# A nanobody against a winged helix-turn-helix protein, mutation by mutation

The starting design was a 120-residue nanobody, modeled against the helices and loops of a winged helix-turn-helix domain-containing protein from Acidobacteriota.

Target: MDAMATVEEIGTAAGIVWRFLRAEGPATLTSTERSVSLPRSLVSMALGWLAREGKLVVEIGERSVHYSVTD

Starting nanobody: QVKLQQSGGGLVQPGGSLRLSCAASESISSAIALGWYRQAPGNQRELVATILISGNTYYADSVKGRFTISRDNAKNTVYLQMNNLEPGDTAVYYCNLLLDKGPPGFVQYWGQGTQVTVSS

Residues are numbered sequentially along each chain, without an antibody numbering scheme. The binder's CDR2 loop gathered around target Glu9, while binder Leu47, Thr50 and Tyr58 lay against target Pro39. CDR1 touched target Ile16, and CDR3 reached Ile16, Arg19, Phe20 and the stretch from Ser35 to Leu38. Framework residues Tyr37 and Gln44 hydrogen-bonded to target Ser37 and Arg34, respectively.

All structures and binding effects here were computed, and none was tested experimentally.

## Trial 1: L52H+N56Y

In CDR2, Leu52 and Asn56 both rested against target Glu9, and Asn56 also hydrogen-bonded to it. The predicted effect of L52H+N56Y on binding, judged against the starting design, was a large reduction. No reliable pose emerged. Two rings may have crowded Glu9, but neither mutation was tested alone.

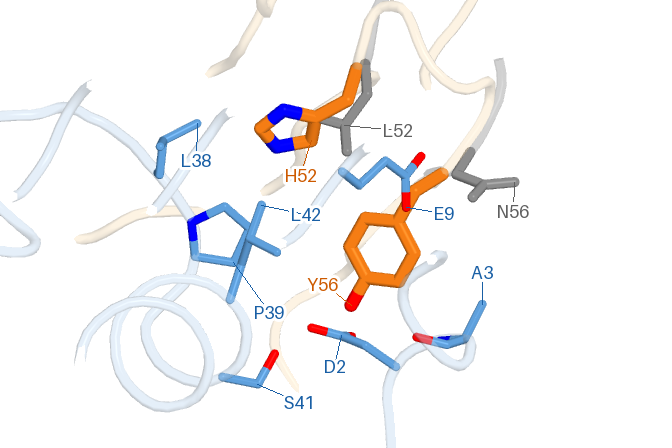
L52H+N56Y is laid onto the earlier pose near target Glu9 and Leu42, with old side chains gray, new ones orange and target residues blue. In every panel, a dashed line is a polar contact in that particular model; the text goes by what most predictions agree on, which may be fewer bonds.

## Trial 2: D100P

Asp100 in CDR3 formed a salt bridge with target Arg19. Relative to the starting design, D100P was predicted to favor complex formation. The proline made no steady target contact. Binder Pro104 now touched target Gly15, and binder Tyr59 lost its backbone hydrogen bond to target Asp2. Proline restricts the backbone, so a better-shaped loop may have outweighed the lost salt bridge. D100P was carried forward.

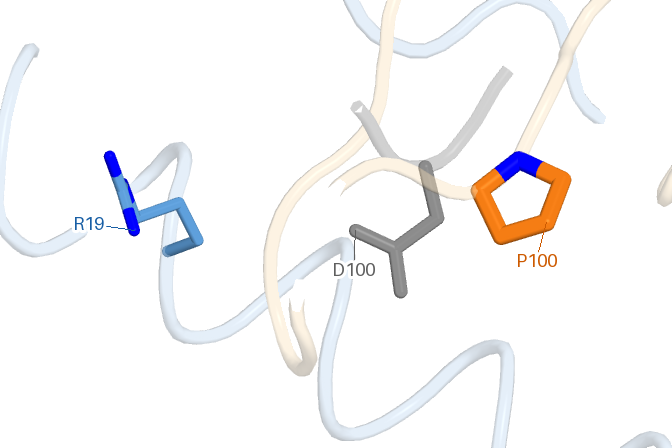
D100P is shown with target Arg19.

## Trial 3: Y58R+L98M

Tyr58 in CDR2 lay on target Pro39 and hydrogen-bonded to the backbone of Ala3, while Leu98 in CDR3 touched target Leu38. With Y58R+L98M, the nanobody was predicted to bind far more loosely than the best design so far. It could not be placed with confidence, and this pair alone could not show which mutation was responsible.

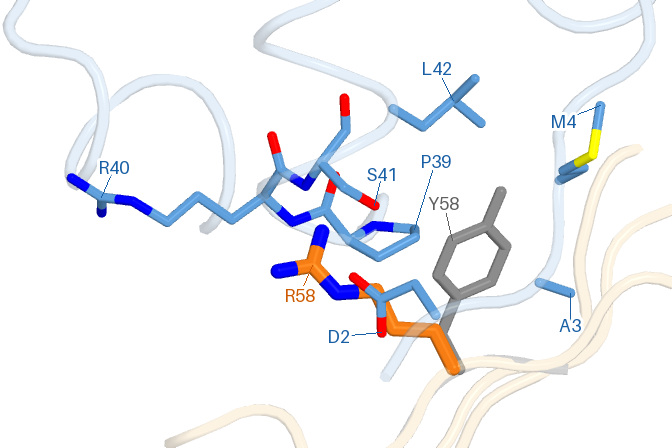
Y58R is overlaid on the earlier pose near target Ala3 and Pro39.

## Trial 4: Y58K

Y58K replaced the binder's ring on target Pro39 with a flexible, positively charged chain. With this mutation, affinity was expected to fall sharply. The modeling gave no dependable arrangement. Aromatic faces pack well against proline, and lysine probably could not supply that fit.

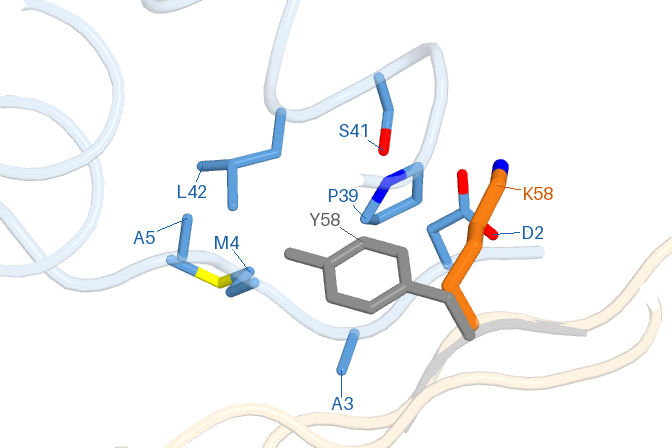
Y58K is overlaid on the earlier pose near target Asp2, Ala3 and Pro39.

## Trial 5: T50Y+G105Q

Thr50 in CDR2 sat against target Pro39, and Gly105 in CDR3 only grazed target Arg19. Judged against the best design so far, the computed effect of T50Y+G105Q was a large loss of binding. The resulting pose was uncertain. Tyrosine may have been too bulky beside Pro39, although the glutamine could also have contributed.

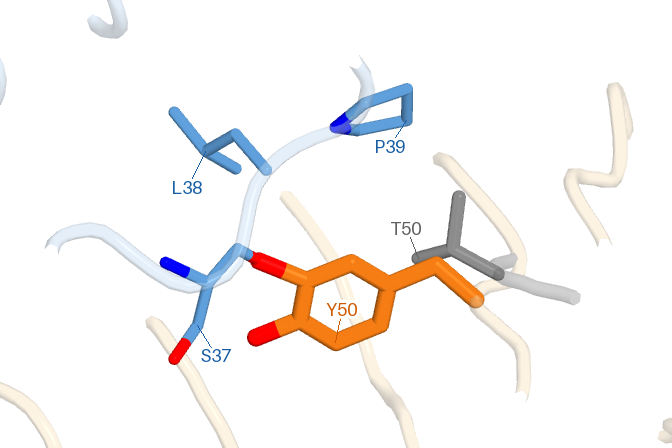
T50Y is shown with target Ser37, Leu38 and Pro39.

## Trial 6: Y58R

Y58R alone removed the tyrosine that contacted target Ala3 and Pro39, leaving binder Leu98 intact. Relative to the best design so far, it seemed in the model to strongly disfavor complex formation. Again no trustworthy pose appeared. Arginine was therefore enough to produce a loss like that of trial 3, leaving the effect of L98M unknown.

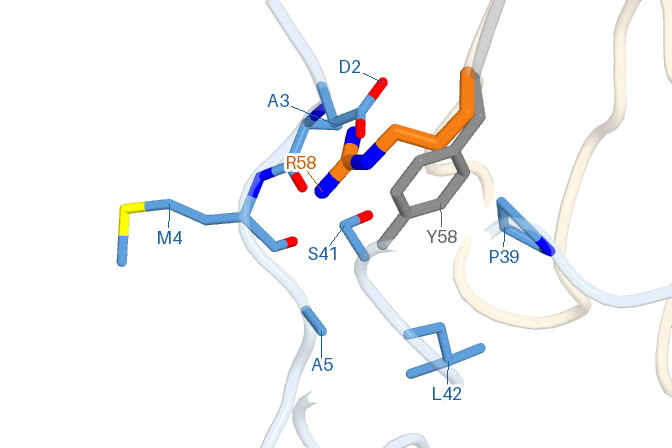
Y58R is superimposed on the earlier pose beside target Ala3, Pro39 and Leu42.

## Trial 7: Y58P

Y58P exchanged the same CDR2 tyrosine over target Pro39 for a small, uncharged ring. The result was a far looser predicted binder than the best design so far, with no convincing placement. Positive charge thus could not explain every loss here. The missing tyrosine was the likelier common cause, though proline may also have distorted the strand.

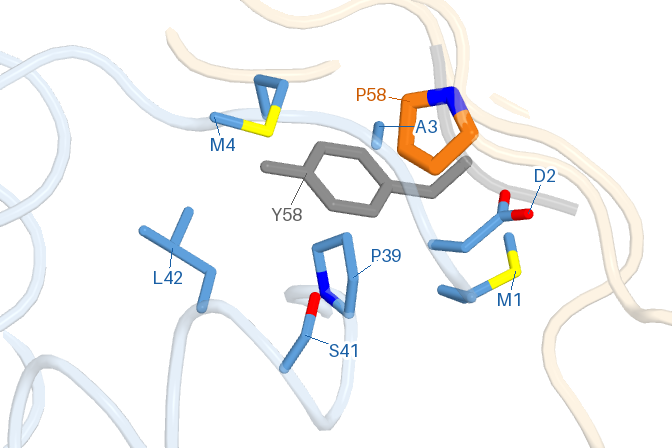
Y58P is shown with target Asp2, Ala3 and Pro39.

## Trial 8: I32L

Ile32 in CDR1 nestled against target Thr12 and Ile16, and I32L moved its branch one carbon outward. Predicted affinity dropped steeply, and the pose was unresolved. The two side chains are equal in size, so shape probably mattered in these surroundings.

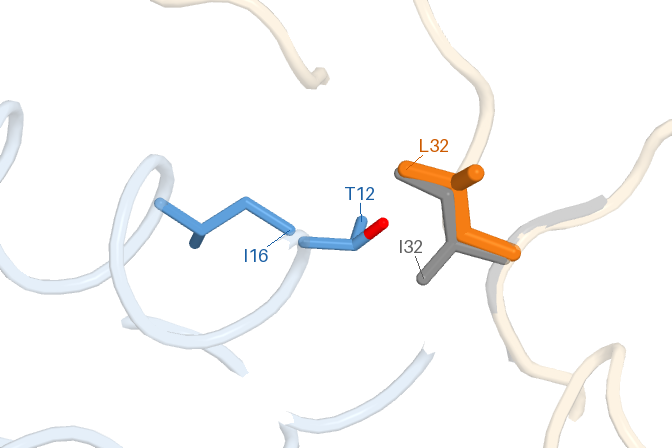
I32L is laid onto the earlier pose beside target Thr12 and Ile16.

## Trial 9: I32M

I32M put a longer, unbranched side chain where the binder met target Thr12 and Ile16. Its modeled effect on binding, against the best design so far, was a large reduction. No contacts could be assigned reliably, but hydrophobic character alone was apparently insufficient.

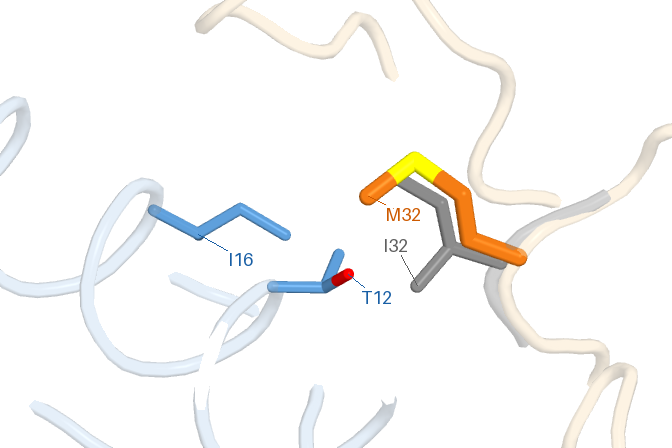
I32M is laid onto the earlier pose beside target Thr12 and Ile16.

## Trial 10: G105E+F106M

In CDR3, Gly105 brushed target Arg19 and Phe106 leaned on target Ile16. Relative to the best design so far, G105E+F106M was predicted to disfavor complex formation. Glu105 lay against Arg19 and formed a salt bridge with it, while Met106 kept the Ile16 contact. Losing the aromatic ring or glycine's backbone freedom may have cost more than the charge pair returned.

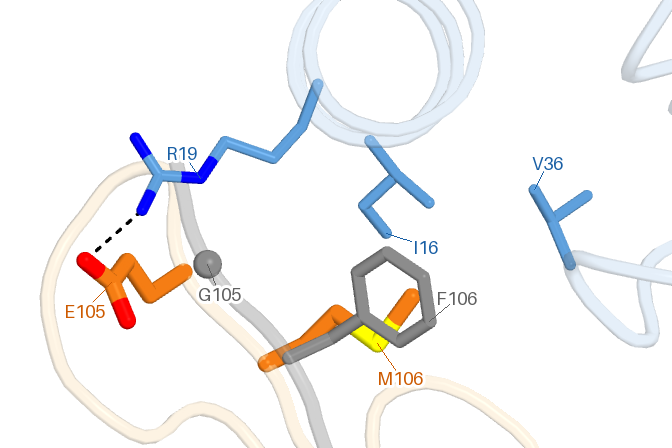
G105E+F106M is shown with target Ile16, Arg19 and Val36.

## Trial 11: L52I

Leu52 in CDR2 touched target Glu9 and Leu42. The nanobody carrying L52I was computed to be a much looser binder than the best design so far. It lacked a well-defined pose. Branching next to the backbone may have spoiled the fit between those target residues.

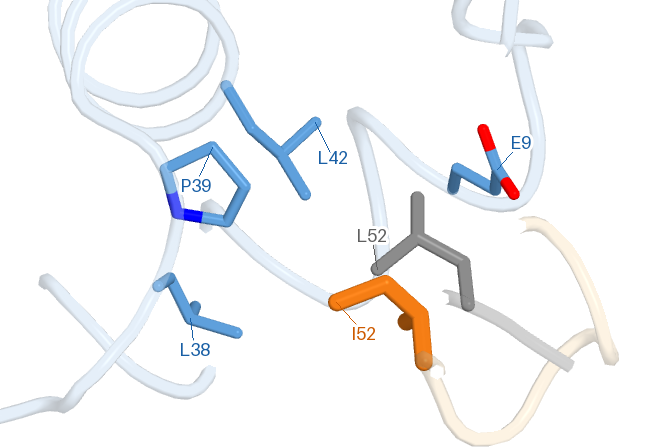
L52I is shown with target Glu9 and Leu42.

## Trial 12: F106Y

F106Y added a hydroxyl to the CDR3 ring resting on target Ile16. With this mutation, affinity was expected to increase. Tyr106 retained Ile16 and also lay against target Arg19. In CDR2, Ser54 gained a backbone hydrogen bond to target Glu9 as Asn56 lost its bond to that residue. A ring with a polar tip plausibly suited a hydrophobic patch bordered by arginine. F106Y was kept alongside D100P.

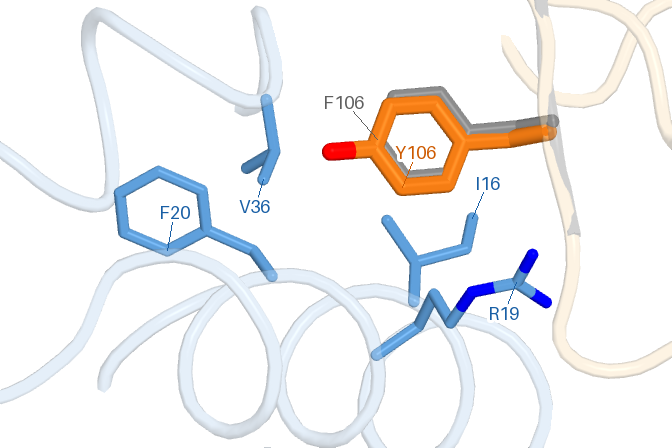
F106Y is shown with target Ile16, Arg19, Phe20 and Val36.

## Trial 13: P104L

Pro104 in CDR3 contacted target Gly15 and Trp18. The predicted effect of P104L, judged against the best design so far, was roughly neutral. Leucine gave up both contacts and only skimmed target Arg19, suggesting that they contributed little. Proline was retained.

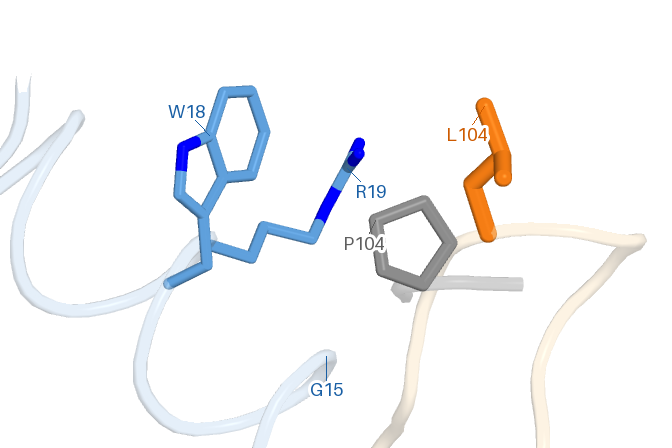
P104L is shown with target Gly15, Trp18 and Arg19.

## Trial 14: Q108Y

Gln108 in CDR3 hydrogen-bonded to target Ser37 and the backbone of Ser35. Compared with the best design so far, Q108Y appeared in the model to disfavor complex formation. Tyrosine bonded to the backbone of target Val36 and pressed against Val36 and Ser37, but binder Leu98 and Pro104 lost their packing. The larger ring may have displaced CDR3.

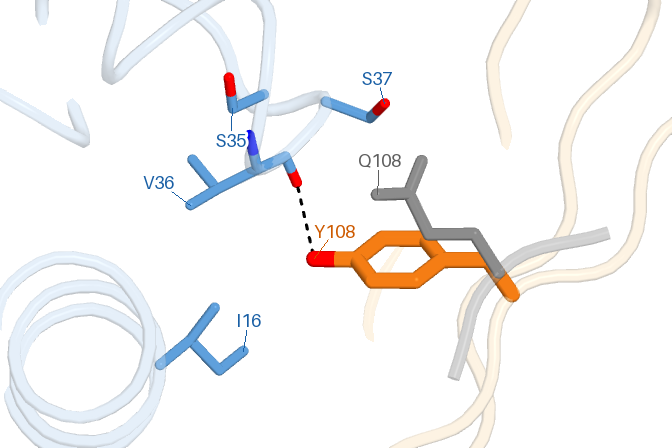
Q108Y is shown with target Ser35, Val36 and Ser37.

## Trial 15: Y106N

Binder Tyr106 lay across target Ile16 and Arg19. Y106N gave a far looser predicted binder than the best design so far. Asparagine still touched Ile16 and hydrogen-bonded to its backbone and to Arg19. However, binder Pro104 left target Gly15 and Trp18, and the CDR2 contacts with Glu9 rearranged. The new hydrogen bonds apparently could not replace a broad aromatic surface.

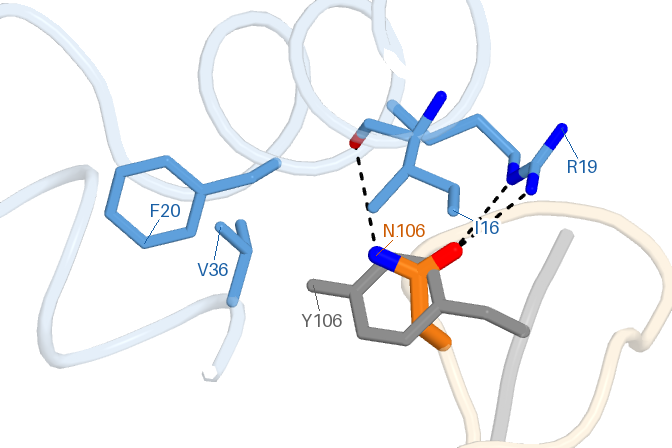
Y106N is shown with target Ile16 and Arg19.

## Trial 16: S54T+Y58H

In CDR2, Ser54 hydrogen-bonded to target Glu9 through backbone and side chain, while Tyr58 now rested on target Asp2 and Pro39. With S54T+Y58H, affinity was expected to decrease. Thr54 lost the backbone bond, although it and binder Asn56 both touched and hydrogen-bonded to Glu9. His58 kept only Pro39. Its smaller ring may have partly substituted for tyrosine, but the two mutations' effects were not separated.

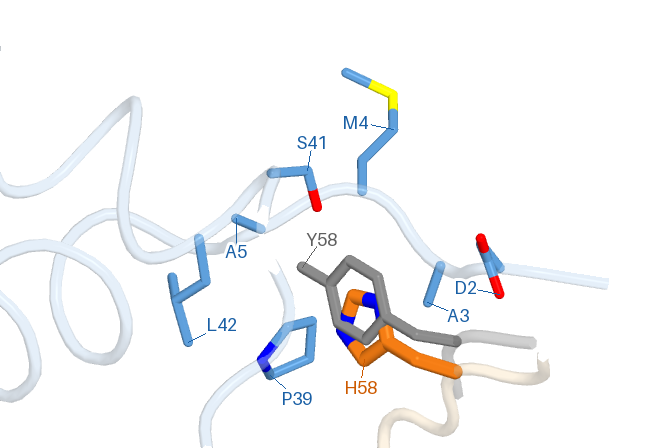
Y58H is shown with target Asp2 and Pro39.

## Trial 17: I32L+L98V

Ile32 in CDR1 touched target Thr12 and Ile16, and Leu98 in CDR3 touched target Leu38. The predicted effect of I32L+L98V, judged against the best design so far, was an improvement. Leu32 left Ile16 and lay against target Glu9, Thr12, Ala13 and Leu38, while Val98 met Ser37 and Leu38. The backbones of binder Ile53 and Pro104 gained hydrogen bonds to target Glu9 and Arg19, respectively, and binder Pro100 reached Thr12.

Since I32L alone had fared badly, the smaller valine may have made room for it beside Leu38. However, L98V was never tried alone, and F106Y had been added since trial 8. Both mutations were kept.

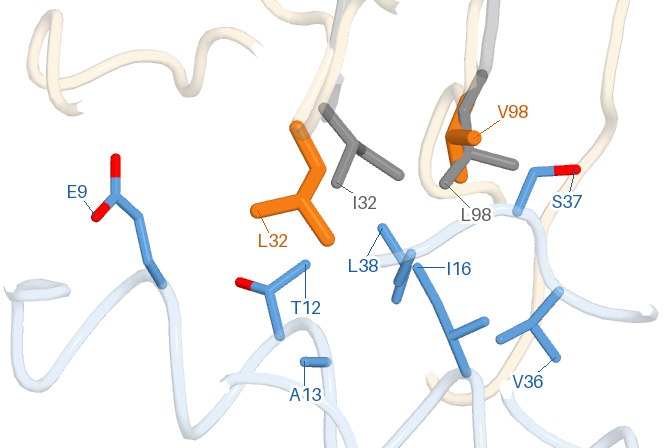
I32L+L98V is shown with target Glu9, Thr12, Ala13, Ser37 and Leu38.

## What this target wants from a binder

The best design overall carried I32L+L98V+D100P+F106Y. Its interface was modeled with confidence, and it was predicted to bind far better than the start.

Final nanobody: QVKLQQSGGGLVQPGGSLRLSCAASESISSALALGWYRQAPGNQRELVATILISGNTYYADSVKGRFTISRDNAKNTVYLQMNNLEPGDTAVYYCNLVLPKGPPGYVQYWGQGTQVTVSS

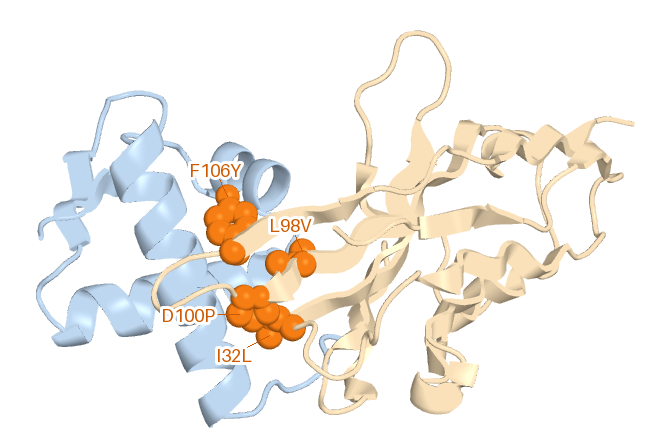
The final complex is shown with the target pale blue, the binder pale orange and the side chains that differ from the start as orange spheres.

The predictions favor tyrosine at two binder positions: 58, over target Pro39, and 106, against target Ile16, Arg19 and Val36. Between them, they favor binder Leu32 together with Val98 around target Leu38. In CDR3 they prefer proline at 100 to a salt-bridging aspartate, and glutamine at 108 for its hydrogen bonds to target Ser35 and Ser37, while position 104 tolerates leucine. Around target Glu9, they favor keeping binder Leu52 and the hydrogen bonds from Ile53 and Ser54.

They argue against positive side chains or proline at 58, a small polar residue at 106, isoleucine at 52, tyrosine at 108, and leucine or methionine at 32 as a lone change. Bulky rings at 50 and 56 are also suspect, though they were tried only in pairs. Overall, the predictions favor aromatic coverage and neighboring side chains that fit together over simply adding salt bridges or hydrogen bonds.